The target is ribonuclease P/MRP protein subunit POP5 from Pneumocystis.

Target sequence: MVRFKSRYIVFQIFQENQLISTLFNTNWTEHKPFIPIKLSDKLTTLTSHNLLNLIKEHVYLNFGDWGQGLIAASLNIKYYSPATHTGIIRVSRQHYRLVWAVLTFIKTIQDQPILIRVLRINGTIKKAKMFLIQRNQDLLIKEKFRKNI

Starting minibinder: QERRRRRERWRRLAERLEEFMEENEMPPGLQDFLREFAASMEGTEIDENESPEEELVRFIELLRRIMERRRRQ

Computed backbone of the complex, before any changes:
């Protein structure tokens, strides 16, 4: 372990129906708003532990033992909010692109169609947390503006 | 035109990804996933001094190492 630098992947999980968003569409074509919506009970049992195992499983399925070995020691979920399905993944600087790719490959969680969107890659946990805080503030401002139109 | 040159570099890199996938006989499903990922990479803001083009280059290099190791198994 000669290198200790990490990357922080900021992500959000959407159920596919949330991406069809005529209610949240600022240009009326939908699909673009990533506004957190309370989902029904279908993902309420998702935990950071379950998500970590799911990611490892998909790395193995798509890239084999070698791929899984590259990320196993460094991969960690630093934050996950069940309320918003947002989170932060830590992984080595050398191999974070592998985890990023796998996140885009995952299309179902607990038999529900979903999309995992990578929102940003940060070099520190502080920057990643600040990005989520700012994003949540921006979303609240946009929601207030939408209601007042 | 700097933006035109960047688009051209991106297109060439995407072609390299396509050639790599064909050379390694990747399943069609994985090829679709990799195309989707490459598109996501172009649209994602990264905090460290990396361009989308450099990210794709590094990803292709990573894939090459993984495929070489899988062939040895």
């Amino acid at each position: 372990m000669v290198r200790f630098k990490s990357r922080y992947i900021v992500f959000q999980i959407f159920q596919e129906n949330q991406l069809i968003s005529t209610l949240f569409n600022t240009n009326w074509t939908e699909h673009k708003p990533f506004i957190p919506i309370k989902l029904s009970d279908k993902l309420t049992t998702l935990t950071s532990h379950n998500l970590l195992n799911l990611i490892k499983e998909h790395v193995y399925l798509n890239f084999g033992d070698w791929g899984q070995g590259l990320i196993a020691a460094s991969l960690n979920i630093k934050y996950y909010s069940p309320a918003t399905h947002t989170g932060i993944i830590r992984v080595s600087r050398q191999h974070y692109r592998l985890v990023w790719a796998v996140l885009t490959f995952i299309k179902t969680i607990q038999d529900q169609p979903i999309l995992i969107r990578v929102l940003r890659i940060n070099g520190t946990i502080k920057k990643a947390k600040m990005f989520l805080i700012q994003r949540n503030q921006d979303l609240l401002i946009k929601e207030k503006f939408r209601k007042n139109i | 035109q700097e933006r035109r040159r960047r688009r051209e570099r991106w297109r060439r890199l995407a072609e390299r990804l396509e050639e790599f996938m064909e050379e390694n006989e990747m399943p069609p499903g994985l090829q679709d996933f990799l195309r989707e990922f490459a598109a996501s990479m172009e649209g994602t803001e990264i905090d460290e001094n990396e361009s989308p083009e450099e990210e794709l280059v590094r990803f292709i290099e990573l894939l090459r190492r993984i495929m070489e190791r899988r062939r040895r198994q």

All structures and binding effects described here are computed predictions, and none has been measured.

## Design 1

Would you expect L to F at position 34 and E to Q at position 48 to help the binder engage POP5?

Yes, they are predicted to help. In the binder's loop, E48 only grazes target R7 and G123, whereas Q48 hydrogen-bonds to target Y96. In helix 2, F34 loses the leucine's contact with target F105. The binder shifts, gaining hydrogen bonds from S40 to target W100 and from T44 to the backbone of target V118. Neither replacement can be credited alone, and both enter the working design, the best so far.

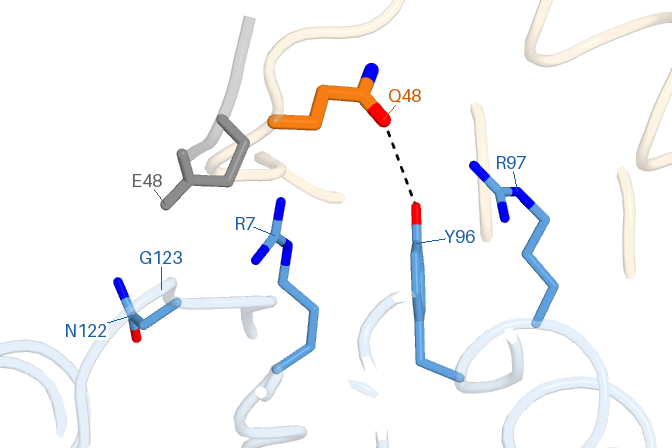
E to Q at position 48, with the old side chain gray, the new one orange, and target residues including R7, Y96 and G123 blue. These views use one predicted model apiece and draw its polar contacts as dashes; the text counts only contacts that most of the models share.

## Design 2

Do I to Y at position 46, I to V at 66 and R to M at 70 make a poorer binder than the working design?

Yes, a far poorer one is predicted. Beforehand, binder I46 lies against target W100 and I121, I66 meets target F63, and R70 hydrogen-bonds to target N62. The variant cannot be placed reliably, so its contacts are unknown.

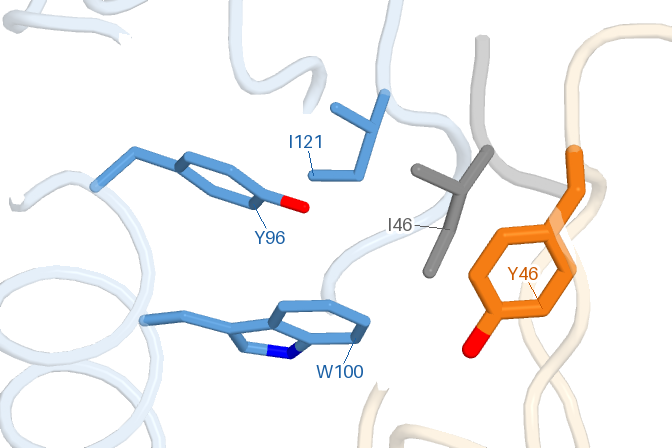
I to Y at position 46, with target Y96, W100 and I121.

## Design 3

Does the binder gain or lose affinity with T to V at position 44 and I to Y at 46?

It loses a great deal of predicted affinity. Valine lacks the hydroxyl of loop residue T44, which hydrogen-bonds to target V118, and tyrosine adds bulk beside target W100. With no dependable model of the complex, the cause stays open.

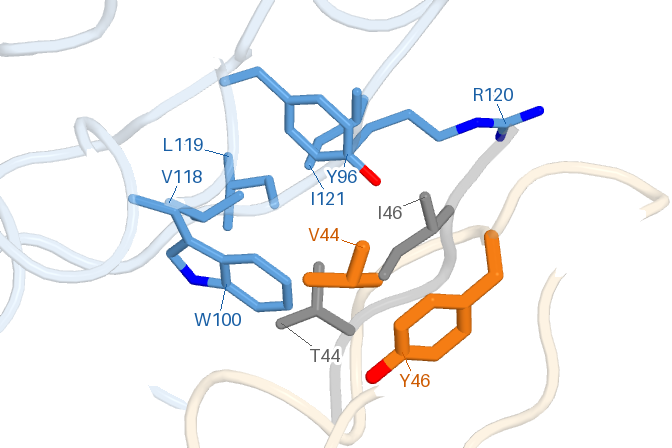
T to V at position 44 and I to Y at 46, with target W100, V118, R120 and I121.

## Design 4

Would E to M at position 50 and I to V at 66 be a gain or a loss for binding?

A large loss, as modelled. Binder M50 touches target R97 but cannot keep the glutamate's salt bridge. V66 still meets target F63 and adds F105, while binder R70 lets go of target N62 and F105. The lost polar contacts may contribute.

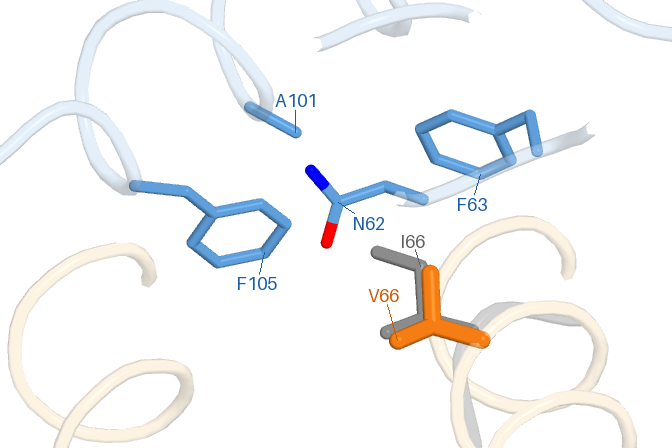
I to V at position 66, with target N62, F63 and F105.

## Design 5

Before you order L to Q at position 30 with R to E at 58, should you expect binding to suffer?

Yes, predicted binding suffers. Neither side chain at position 30 holds a target contact. In helix 3, E58 removes a positive charge beside target R97, which looks favorable, but forms no salt bridge. The binder moves, and its F33 and E36 leave target T104.

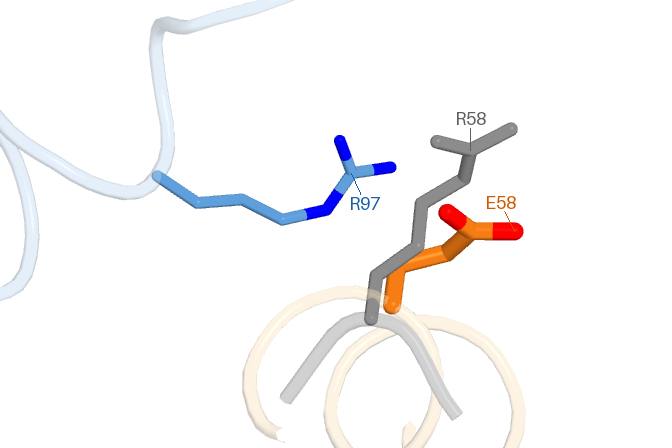
R to E at position 58, with target R97.

## Design 6

Do R to E at position 69 and R to M at 70 hurt or help?

They hurt predicted binding. Binder R69 hydrogen-bonds to the backbone of target Y60 and L61, and R70 to target N62. E69 only rests against target N62 and F63, and M70 has no lasting contact. Losing those bonds probably matters in this pose.

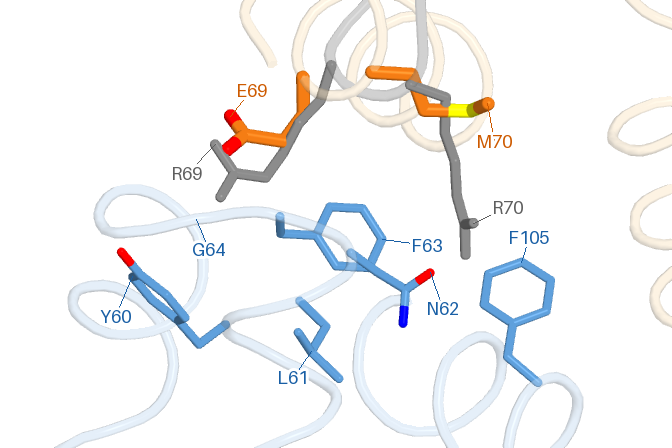
R to E at position 69 and R to M at 70, with target Y60, L61, N62 and F63.

## Design 7

Would you expect M to V at position 41, E to W at 45 and I to Y at 66 to help engagement?

No, they are expected to hinder it severely. Binder M41 and I66 originally touch target W100 and F63, respectively, and E45 forms a salt bridge with target R120 that tryptophan cannot make. No trustworthy pose emerges to help apportion the damage.

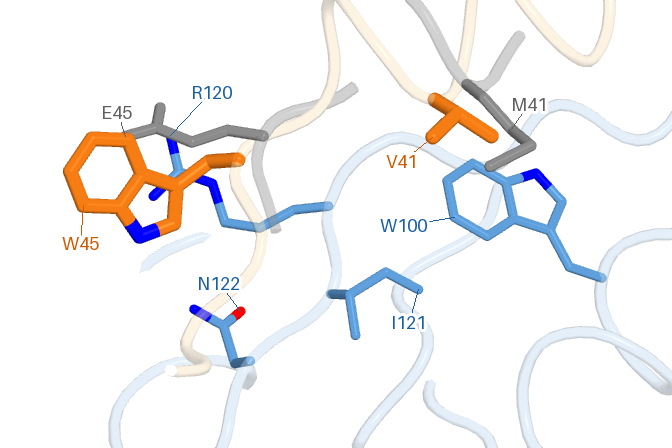
E to W at position 45 and M to V at 41, with target W100, R120 and I121.

## Design 8

Is the variant with R to E at position 58 and I to V at 66 a poorer binder than the working design?

Yes, it is predicted to be poorer. Binder R58 lies along target R97 despite their like charges, while E58 hardly reaches it. V66 stays on target F63, but binder F33 leaves target T104 and R70 leaves target F105. Lost packing may outweigh any relief from repulsion.

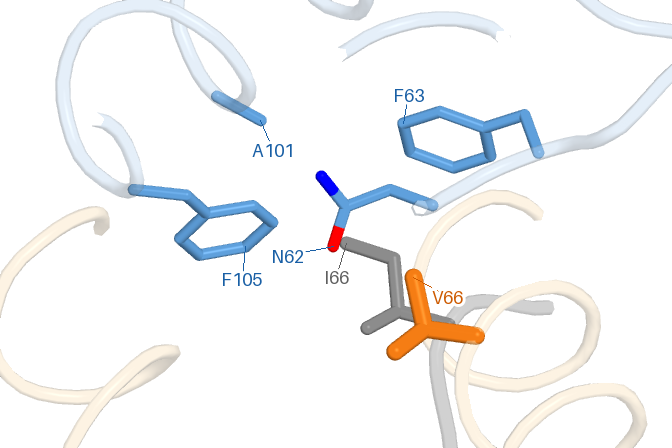
I to V at position 66, with target F63, A101 and F105.

## Design 9

Is affinity gained or lost with F to V at position 37, M to W at 41 and D to L at 47?

Computed affinity falls steeply, and the binder's placement is uncertain. In the working design, F37 and M41 cover target W100, while D47 hydrogen-bonds to target N122 and G123 and pairs with K127. Reshaping the hydrophobic pair and removing the carboxylate could disturb both patches.

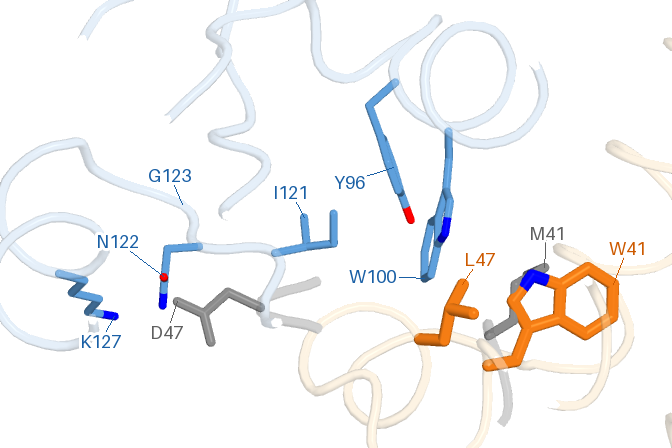
D to L at position 47 and M to W at 41, laid onto the earlier pose, with target W100, N122 and K127.

## Design 10

Would E to V at position 36 and S to A at 40 be a gain or a loss?

A large predicted loss. Binder V36 gives up a salt bridge with target K107 and meets target I20 and F24 instead. A40 lacks the serine's hydrogen bond to target W100. The new hydrophobic contacts apparently do not compensate for these losses in helix 2.

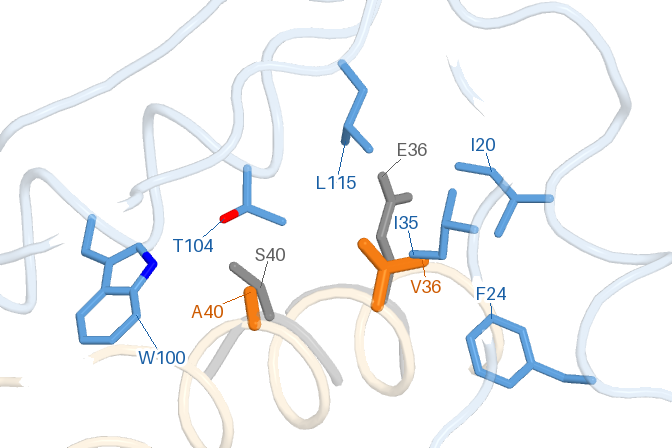
E to V at position 36 and S to A at 40, with the old binder laid onto the new pose beside target I20, F24 and W100.

## Design 11

Before F to A at position 33 and M to W at 41 go on an order sheet, do they hurt binding?

Yes, badly, by prediction. Alanine removes the ring that binder F33 sets against target A101, T104 and F105, and tryptophan may crowd target W100. These are inferences, since the variant finds no convincing placement.

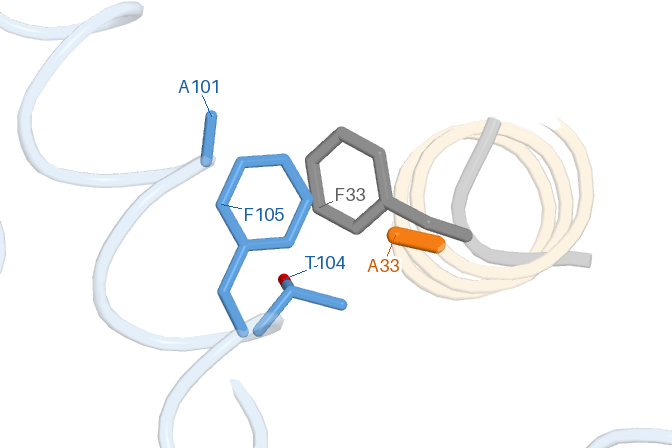
F to A at position 33, with target A101, T104 and F105.

## Design 12

Do R to L at position 69 and Q to M at 73 hurt or help?

They hurt modelled binding. Binder L69 still touches target F63 but cannot hydrogen-bond to target Y60 and L61 as arginine does. The binder's terminal Q73 only brushes target L61, and M73 makes no steady contact, so position 69 seems the likelier cause.

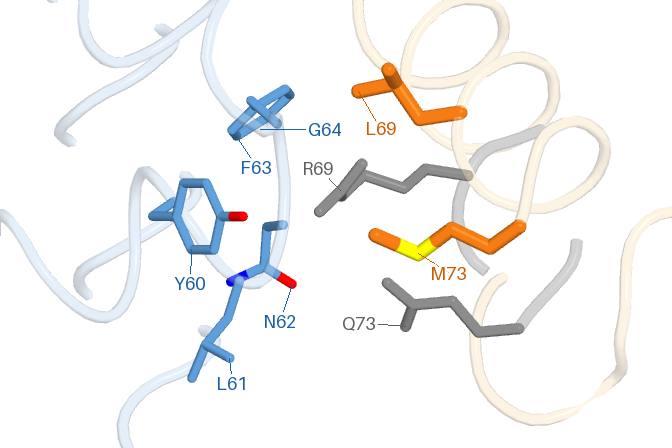
R to L at position 69 and Q to M at 73, with target Y60, L61 and F63.

## Design 13

Would you expect E to D at position 45 and R to K at 69 to help engagement?

No, they are predicted to hinder it greatly. Binder D45 keeps the salt bridge to target R120 but loses the packing against it. K69 touches target G64 and loses the arginine's hydrogen bonds. Preserving charge appears insufficient when reach and shape change.

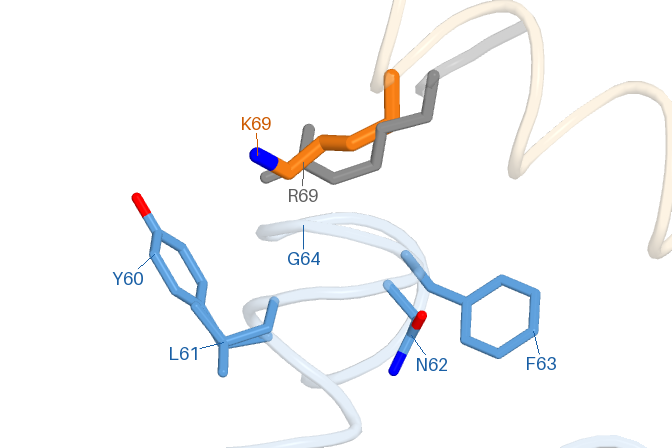
R to K at position 69, with target Y60, L61 and G64.

## Design 14

Do E to S at position 36 and I to P at 66 make a poorer binder than the working design?

Yes, a poorer one is predicted. Binder S36 loses the salt bridge with target K107. P66 meets target W66 in place of F63 as the binder shifts, and proline may also strain helix 3.

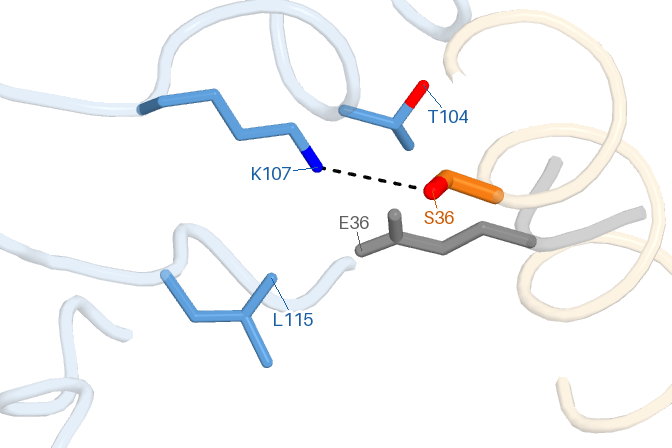
E to S at position 36, with target T104, K107 and L115.

## Design 15

Does the binder gain or lose affinity with D to N at position 47 and E to K at 55?

It loses heavily in predicted affinity, and no reliable complex is found. Binder D47 pairs with target K127, and E55 with target R97. Neutralizing one acid and reversing the other's charge probably suits this basic surface poorly.

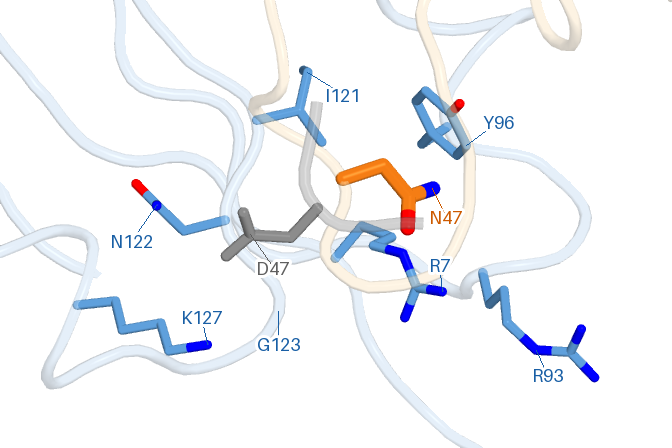
D to N at position 47, laid onto the earlier pose, with target R7, N122 and K127.

## Design 16

Would T to V at position 44, I to Y at 46 and R to E at 69 be a gain or a loss?

A predicted gain, and all three join the working design. Binder V44 nestles against target W100, V118 and R120, while Y46 only skims the surface. E69 leaves the target's Y60 to F63 stretch for W66. As the binder shifts, the backbone hydrogen bond of its E45 moves from target I121 to L119, and its E36 gains a salt bridge with target R117.

Only E69 separates this from design 3, yet E69 also appears in the poorer design 6. The benefit therefore seems to depend on the combination and its new pose.

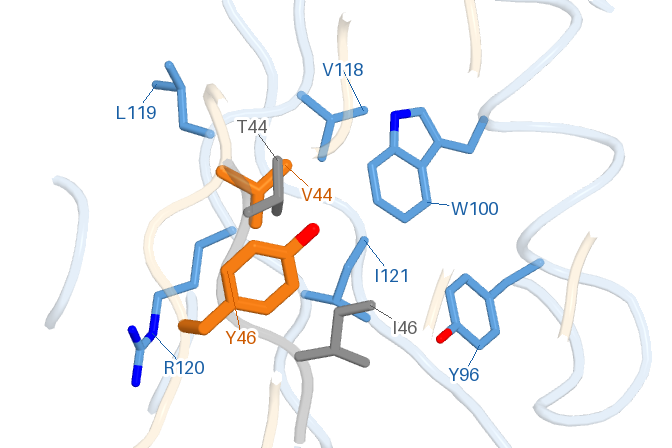
T to V at position 44 and I to Y at 46, with target W100, V118, L119 and R120.

## Design 17

Before ordering F to K at position 33 with I to V at 66, should you expect binding to suffer?

No, predicted binding improves, and both are kept. Binder K33 preserves the phenylalanine's contact with target F105, presumably through its hydrocarbon stem, and adds a hydrogen bond to target N62. V66 retains target W66 but loses F63. The new bond may explain the gain, though neither replacement is tested alone.

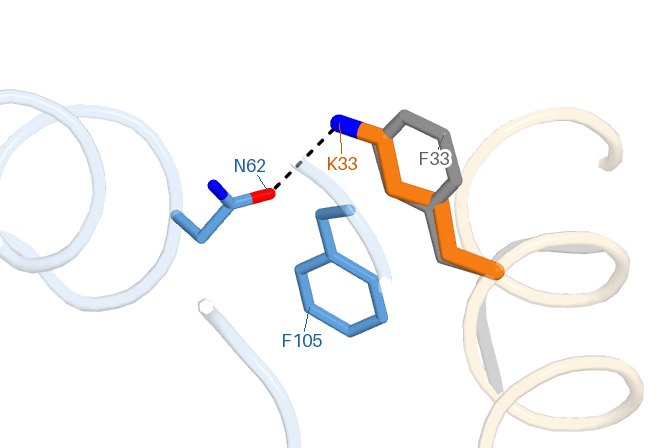
F to K at position 33, with target N62 and F105.

## Design 18

Do E to D at position 18 and R to M at 70 hurt or help?

Neither: predicted binding is about the same, and the working design stands. Position 18, in helix 1, holds no target contact either way. Binder R70 now only grazes target N62, so there is probably little to lose when M70 disengages.

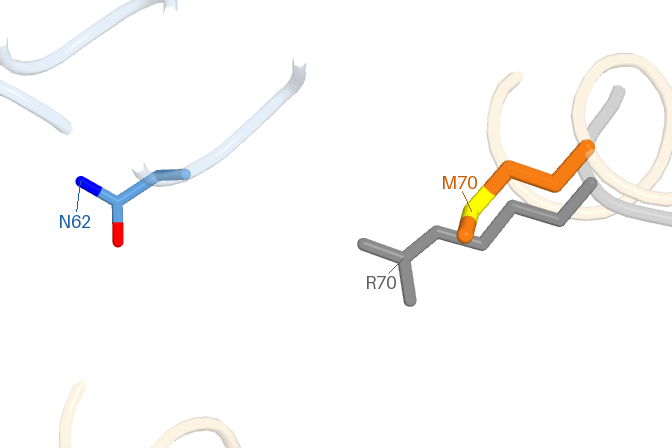
R to M at position 70, with target N62.

## What the predictions favor

Design 17 is the best overall, with a confidently modelled interface and far better predicted binding than the start. It carries K33, F34, V44, Y46, Q48, V66 and E69.

Final sequence: QERRRRRERWRRLAERLEEFMEENEMPPGLQDKFREFAASMEGVEYDQNESPEEELVRFIELLRRVMEERRRQ

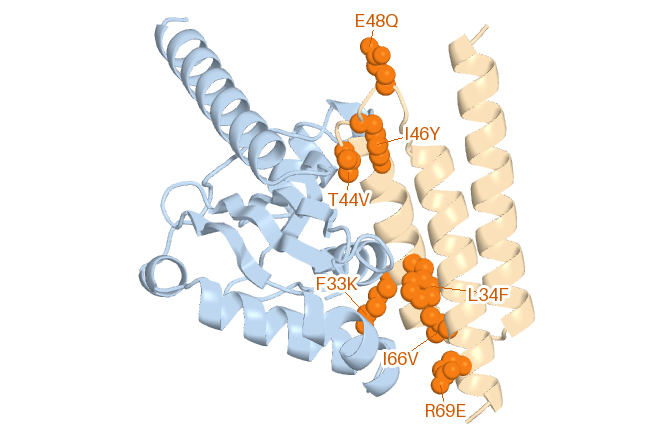
The final complex, with the target pale blue, the binder pale orange and side chains that differ from the start as orange spheres.

The predictions favor hydrophobic cover for the target's helical face. Binder F37, M41 and V44 meet target W100, F34 meets target F105, L62 meets target L98, and V66 meets target W66. At binder position 33, a long side chain with a polar tip can reach both target F105 and N62.

Around that core, they favor acids facing the target's basic residues: binder E36 with target K107 and R117, D47 with target R120, and E55 with target R97. The backbone of binder E45 also pairs with the target strand at L119.

They argue against removing those acids, reshaping binder F37 and M41, putting proline in helix 3, or reversing binder R58 merely to avoid a like charge, although each warning rests on combined replacements. Preferences at binder positions 44, 46, 66, 69 and 70 appear to depend on the accompanying changes and the pose, so these positions are best judged together.